Student: The target is an archaeal addiction module toxin of the HicA family.

Target sequence: MSRLTLISGKNLCGILEGIGFKKVHQRGSHIRYEHPDGRKTVVPVHGNEQIGRGLLREILKQIELSREDYERLRCSK

Starting minibinder sequence: MSPKAKALLERMKKIAARVAEEPDIEGGPSKAQRFDYAVLSLGSEPMQLIADDVELFDHFVKLSDSLNQ

Backbone model:
Amino acid sequence: MSRLTLISGKNLCGILEGIGFKKVHQRGSHIRYEHPDGRKTVVPVHGNEQIGRGLLREILKQIELSREDYERLRCSK
Amino acid sequence: MSPKAKALLERMKKIAARVAEEPDIEGGPSKAQRFDYAVLSLGSEPMQLIADDVELFDHFVKLSDSLNQ
């Protein structure tokens, strides 16, 4: 069982943009992201609050980012 | 919106109404976070529908923000 390190919505947005996702729509506290290859997701950004582990897991699934790659990208930025 | 998106919107409204009636939780997730988690944790299809449809996305955010304090 993997235990994901939590991350703020702001920092997750940075990771998404670093791997090629583009912000395509923003409403209030939520941002829609799309990658040119057709992957899409939504990220809640509530100041510096961290995204809950369950939601983070779903986002990583939608962007097809392995736990290993996520942890590497989180640490390198 | 598609029939699936319309059905999800109605479900989101019911979730938001239920969360709005819950007590605030000191040190725990806000009502907006609980709503977001409940909707997005239903599975991959709801999250994809919200990501694909800007009208549905706007409704989702409006419901979430209405719970934010």

All structures and outcomes here are computed predictions, untested by experiment.

What happens when binder aspartate 53 is mutated to valine?

Tutor: The modelled interaction gets weaker, so the starting design remains the parent sequence. Asp53 sits in a loop and only grazes target Arg32, yet with valine the binder cannot be placed on the target with confidence. That faint contact does not explain the loss.

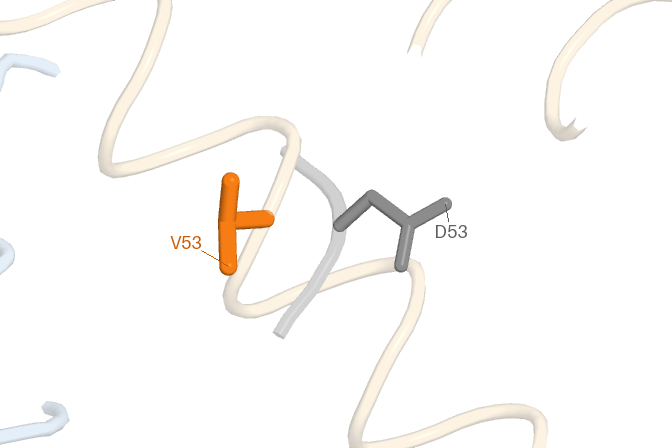
Aspartate 53 to valine, overlaid on the parent's pose, with the old side chain gray and the new one orange; target residues, blue in close-ups, are too distant to appear. Here and below, any dashes link polar atoms that lie close in one sampled model; a bond that most other predictions lack is treated as absent in the text.

Student: What about aspartate 36 to glutamate, in the binder's second helix?

Tutor: The modelled interaction is about the same, and Asp36 stays. Both side chains hydrogen bond to target His30, which suggests that this contact can accommodate a longer acid without benefiting from it.

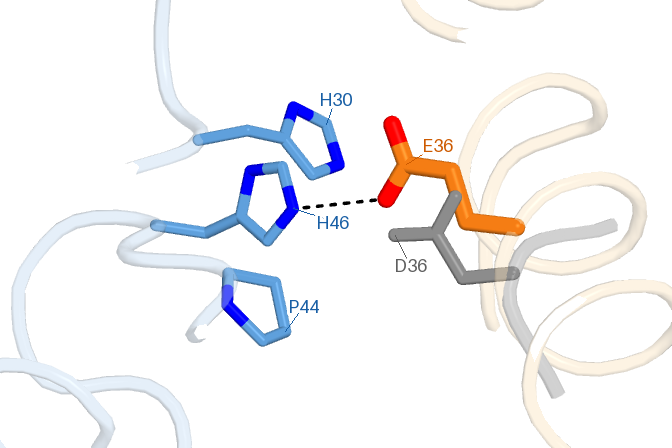
Aspartate 36 to glutamate, beside target His30, Pro44 and His46.

Student: And leucine 40 to alanine, a turn along that helix?

Tutor: This strengthens the modelled interaction, and Ala40 joins the parent sequence. Alanine rests against target Leu55, as leucine does. Nearby, binder Tyr37 loses contact with that leucine, while binder Met47 trades its packing against target Ile59 and Gln62 for a backbone hydrogen bond to Gln62. The smaller side chain may let the surfaces settle together more comfortably.

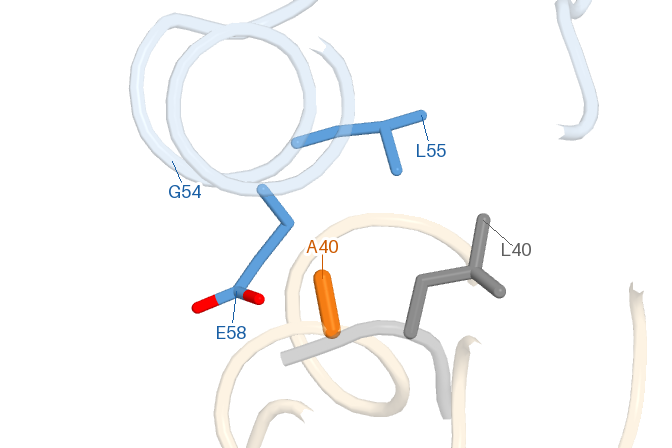
Leucine 40 to alanine, with target Gly54, Leu55 and Glu58.

Student: How does aspartate 52 to leucine fare, in the third helix?

Tutor: The modelled interaction becomes much weaker, so Asp52 is kept. Its carboxylate forms a salt bridge with target Lys40, whereas leucine merely brushes that lysine and target Arg32. A hydrocarbon offers these positive groups no partner, which probably accounts for the loss.

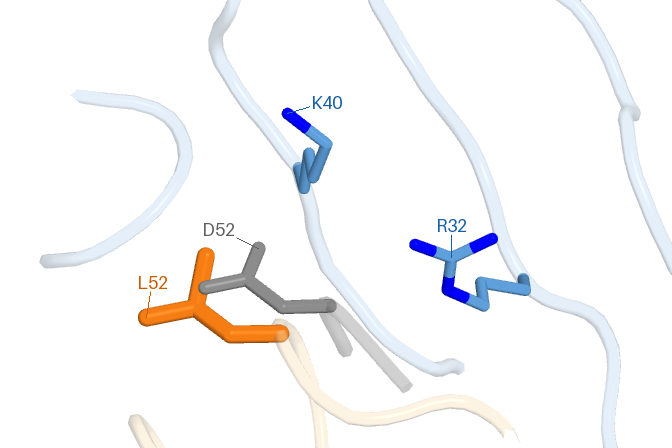
Aspartate 52 to leucine, near target Arg32 and Lys40.

Student: What does tyrosine 37 to glutamate do in the second helix?

Tutor: It gives a much stronger modelled interaction, and this design becomes the parent sequence. Tyrosine lies against target Gly54. Glutamate touches target Gly52 and Gly54 and hydrogen bonds to the backbone of Gly52, Arg53, Gly54 and Leu55. A target helix begins here, and the exposed amide groups at a helix start generally suit a carboxylate. Binder Ser30 also gains hydrogen bonds to target Glu49, and binder Gln33 packs against the same residue.

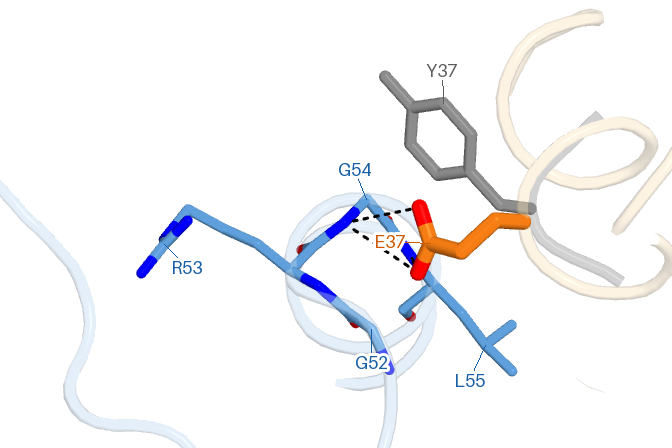
Tyrosine 37 to glutamate, with target Gly52, Arg53, Gly54 and Leu55.

Student: And phenylalanine 57 to histidine, in the fourth helix?

Tutor: That weakens the modelled interaction, and Phe57 stays. Its ring contacts target His25, Arg27, His30, Ile31, Arg32 and Val42, of which histidine retains only His30, Arg32 and Val42. Despite gains elsewhere, including a backbone hydrogen bond from binder Ile50 to target Arg32, the smaller, more polar ring seems to cover these strands less well.

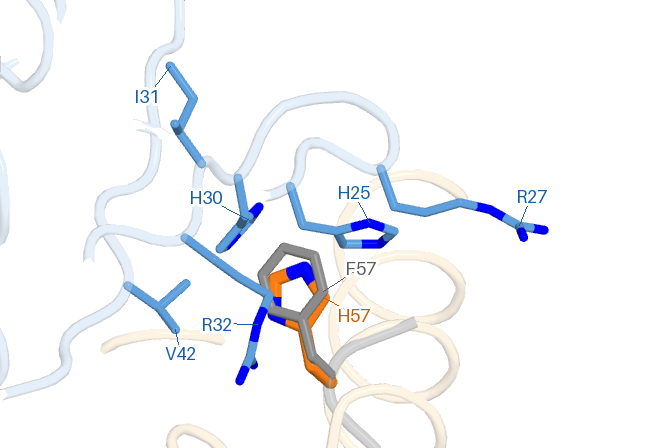
Phenylalanine 57 to histidine, among target His25, Arg27, His30, Ile31, Arg32 and Val42.

Student: Further along that helix, what about aspartate 65 to threonine?

Tutor: The modelled interaction is weaker, so the mutation is dropped. Asp65 hydrogen bonds to both the backbone and side chain of Ser29 in a target loop. Threonine hardly reaches that serine, and its hydroxyl is apparently a poor substitute for the carboxylate.

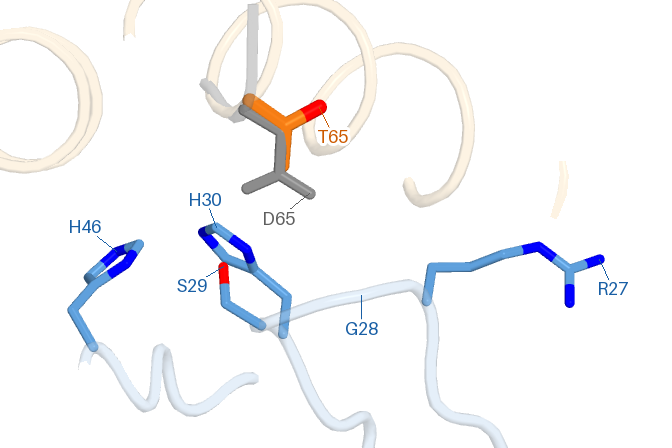
Aspartate 65 to threonine, near target Gly28, Ser29 and His30.

Student: And aspartate 65 to tyrosine?

Tutor: Here the modelled interaction weakens sharply, and Asp65 again stays. The hydrogen bonds to target Ser29 disappear, and tyrosine finds no lasting contact in their place. This loop seems to prefer a compact acid to a bulky ring.

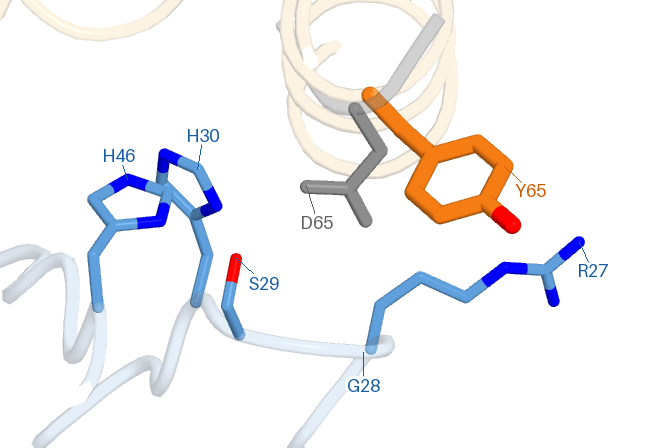
Aspartate 65 to tyrosine, near target Gly28, Ser29 and His30.

Student: What comes of alanine 51 to glutamate, in the third helix?

Tutor: A much weaker modelled interaction, so Ala51 remains. Alanine tucks against target Lys40 and Thr41 and makes a backbone hydrogen bond to Arg32. Glutamate keeps that bond and adds one to target Gln62, but loses the Lys40 packing. Binder Glu37 also loses its bonds to target Gly52 and Arg53, suggesting that the larger side chain shifts how the binder sits.

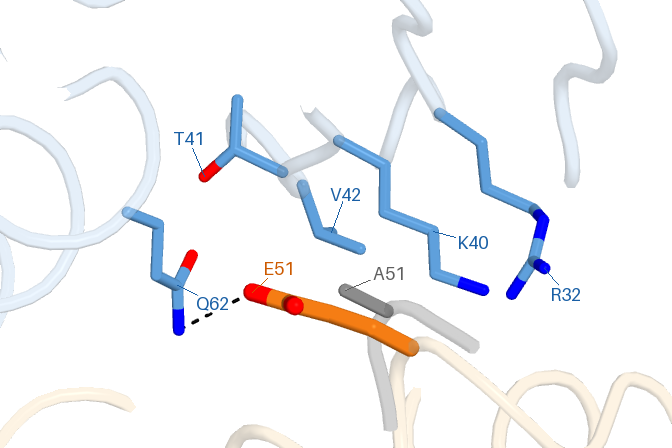
Alanine 51 to glutamate, with target Arg32, Lys40, Thr41 and Gln62.

Student: How about glutamate 37 to alanine?

Tutor: The modelled interaction gets weaker, and the parent sequence stands. A methyl group cannot hydrogen bond to the target backbone from Gly52 to Leu55, and alanine holds no consistent contact. Binder Ser30 loses its bonds to target Glu49 as well. Glutamate's advantage therefore seems to go beyond removing tyrosine's bulk.

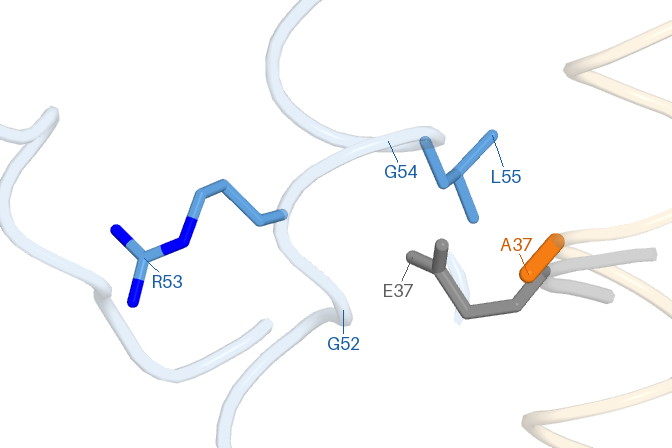
Glutamate 37 to alanine, beside target Gly52 through Leu55.

Student: And alanine 51 to glutamine?

Tutor: This design has a weaker modelled interaction and is set aside. Glutamine preserves the backbone bond to target Arg32 and the Lys40 packing, and adds a bond to the backbone of target Thr41. However, binder Glu37 again lets go of the target's Gly52 and Arg53 backbone, and binder Met47 loses its bond to target Gln62. Both longer replacements appear to gain local contacts at a cost elsewhere.

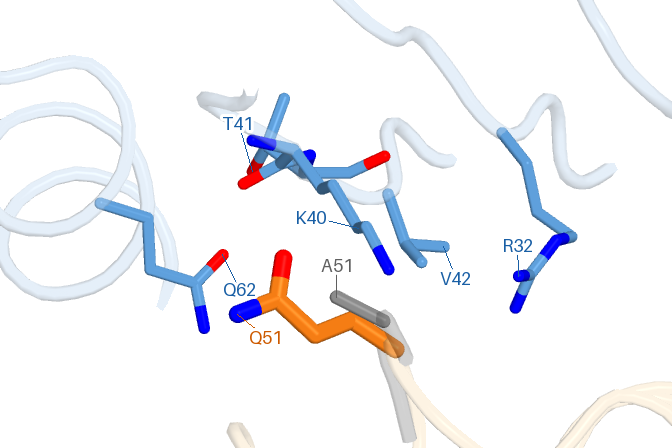
Alanine 51 to glutamine, with target Arg32, Lys40, Thr41 and Gln62.

Student: What does lysine 62 to tryptophan do in the binder's fourth helix?

Tutor: It leaves the modelled interaction essentially unchanged, so Lys62 stays. Lysine lies close to target Arg27, another positive charge. Tryptophan removes that pairing but makes no persistent contact, so any repulsion there is probably minor.

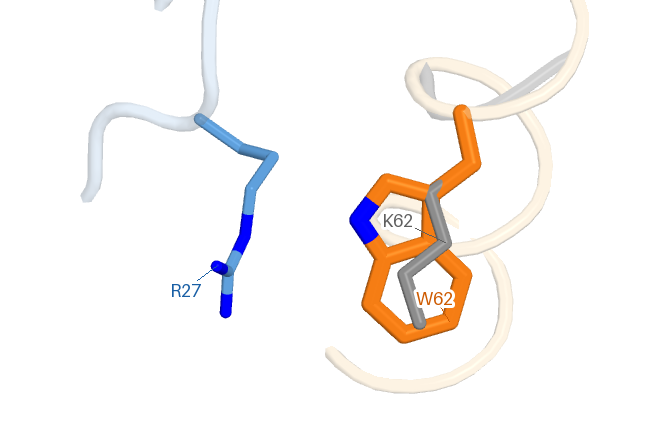
Lysine 62 to tryptophan, near target Arg27.

Student: What about glutamate 37 to histidine?

Tutor: The modelled interaction is far weaker, and Glu37 is retained. In place of glutamate's backbone hydrogen bonds, histidine only skims target Gly54 and Leu55. Its rigid ring may be unable to point an acceptor toward those amides.

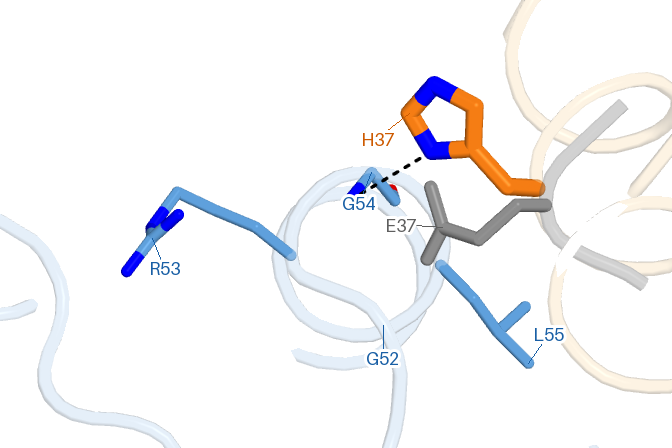
Glutamate 37 to histidine, beside target Gly52 through Leu55.

Student: And glutamate 37 to glutamine?

Tutor: Glutamine weakens the modelled interaction and is not carried forward. It still touches target Gly52 and Gly54 and bonds to the backbone of Gly54 and Leu55, but the bonds to Gly52 and Arg53 are gone. Target Glu49 gains a bond to binder Gln33 and loses those to binder Ser30. At this length, an amide seems to fit less well than a carboxylate.

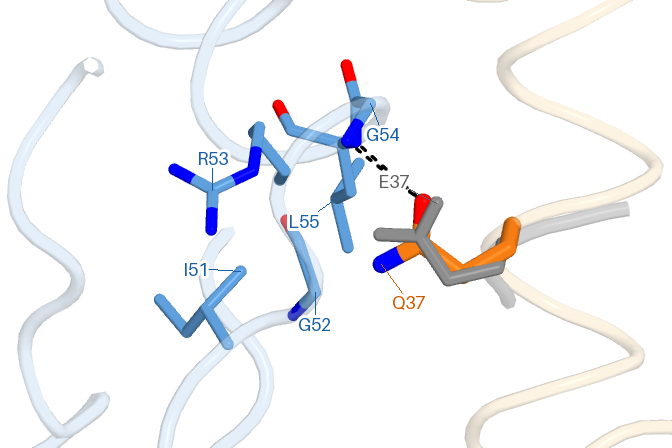
Glutamate 37 to glutamine, beside target Ile51 through Leu55.

Student: How does valine 61 to alanine fare, in the fourth helix?

Tutor: The modelled interaction gets stronger, and Ala61 enters the parent sequence. Alanine keeps valine's packing against target Arg27 and His30, while binder Asp36 gains a hydrogen bond to target His46. Less bulk may allow a better fit around these histidines, and alanine also favors a helix more than valine does.

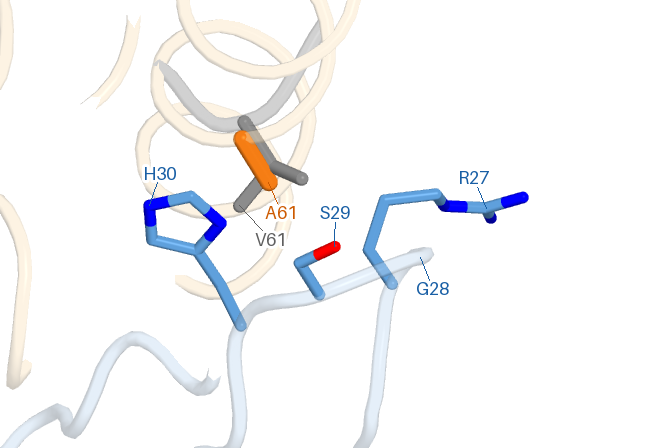
Valine 61 to alanine, with target Arg27, Gly28, Ser29 and His30.

Student: And methionine 47 to leucine, in the third helix?

Tutor: There is no appreciable change in the modelled interaction, so Met47 stays. Either residue lies against target Leu55 and Glu58 and makes a backbone hydrogen bond to Gln62. These similarly sized hydrophobic side chains appear to do the same job.

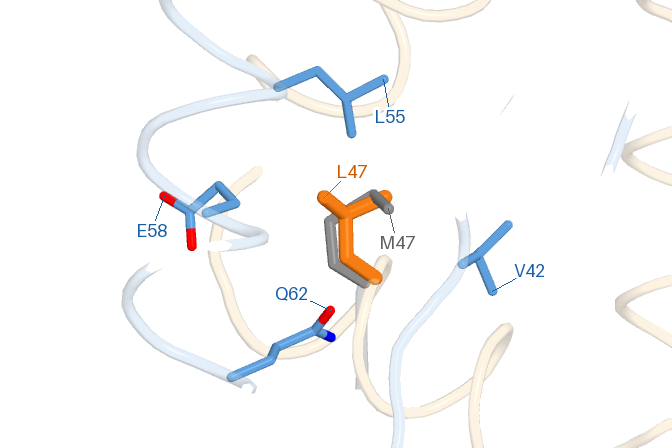
Methionine 47 to leucine, among target Val42, Leu55, Glu58 and Gln62.

Student: What happens with glutamate 37 to asparagine?

Tutor: The modelled interaction holds roughly level, and the parent sequence keeps Glu37. Glutamate now bonds to the backbone of target Arg53, Gly54 and Leu55; asparagine retains the Gly54 and Leu55 bonds and touches Gly52. A negative charge thus seems dispensable. Glutamine makes the same bonds in the earlier parent sequence, so they alone do not explain why the two amides fare differently.

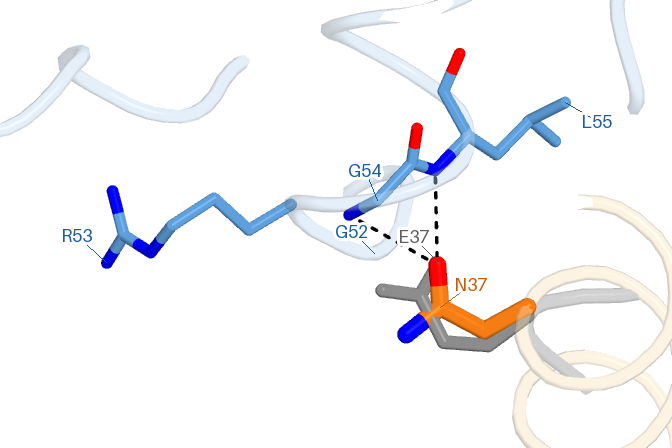
Glutamate 37 to asparagine, beside target Gly52 through Leu55.

Student: And glutamate 37 to tryptophan?

Tutor: That greatly weakens the modelled interaction, so glutamate stays. Tryptophan leans on target Gly54 without any of the backbone hydrogen bonds. Binder Asp36 loses its bond to target His46, although binder Ser44 gains one to target Lys61. As with tyrosine and histidine, a ring seems poorly suited to this helix start.

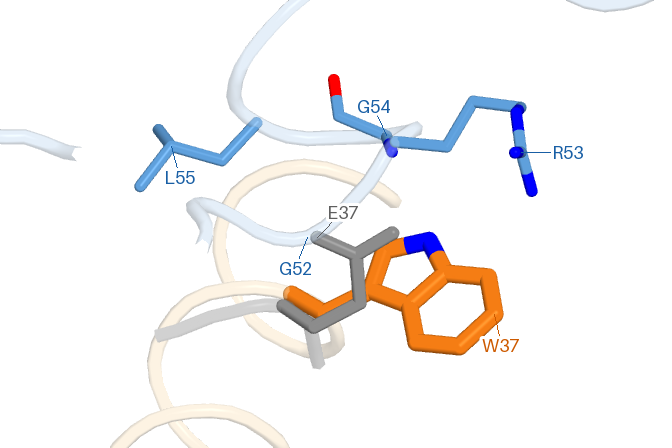
Glutamate 37 to tryptophan, beside target Gly52 through Leu55.

Student: What about alanine 40 to methionine?

Tutor: The modelled interaction comes out weaker, and Ala40 is kept. Methionine maintains contact with target Leu55 and also reaches Glu58, but binder Glu37 loses both its packing and its hydrogen bond with target Gly54. Since leucine also ranks below alanine here, the site probably has little room for a large side chain.

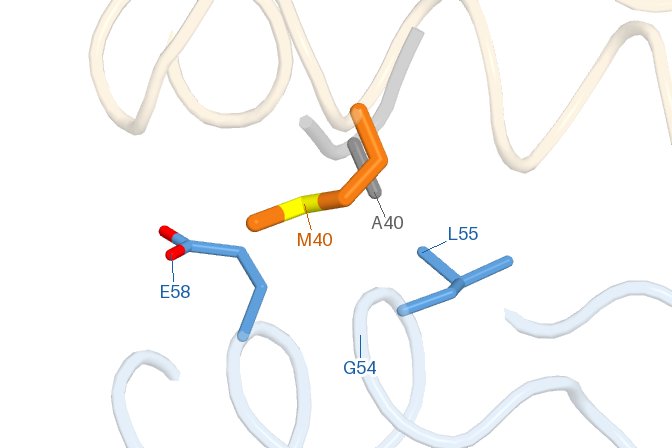
Alanine 40 to methionine, with target Gly54, Leu55 and Glu58.

Student: Which design ranks highest overall?

Tutor: The one combining tyrosine 37 to glutamate, leucine 40 to alanine and valine 61 to alanine. Its modelled interaction is much stronger than the starting design's, and its interface is predicted with confidence.

Final sequence: MSPKAKALLERMKKIAARVAEEPDIEGGPSKAQRFDEAVASLGSEPMQLIADDVELFDHFAKLSDSLNQ

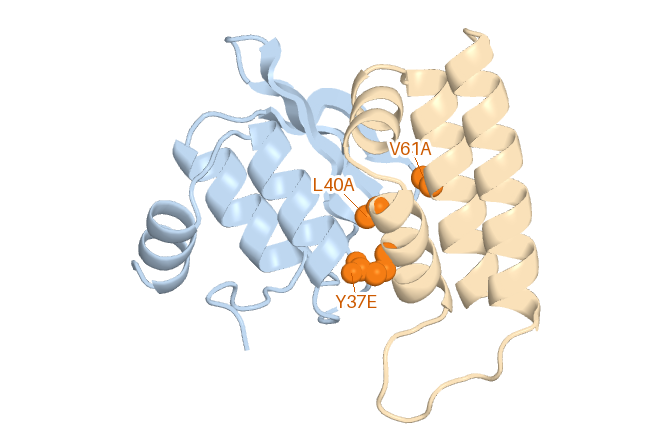
The whole final complex, with the target pale blue, the binder pale orange and side chains that differ from the start as orange spheres.

Student: So what does this target want from a binder?

Tutor: The predictions favor a hydrogen bond acceptor at binder position 37, facing the backbone where the target's helix begins at Arg53. Glutamate and asparagine serve about equally, glutamine and alanine less well, and aromatic rings poorly.

They also favor binder Asp52 opposite target Lys40, binder Asp65 at target Ser29, and the broad ring of binder Phe57 across the target's strands. Binder Asp53 is preferred to valine, for unclear reasons. There is more freedom at binder positions 36, 47 and 62, which tolerate glutamate, leucine and tryptophan respectively.

At binder positions 40, 51 and 61, the predictions favor alanine over every larger side chain tried. Extra bulk there is best avoided, because even when it adds a local contact, it can cost modelled hydrogen bonds elsewhere in the interface.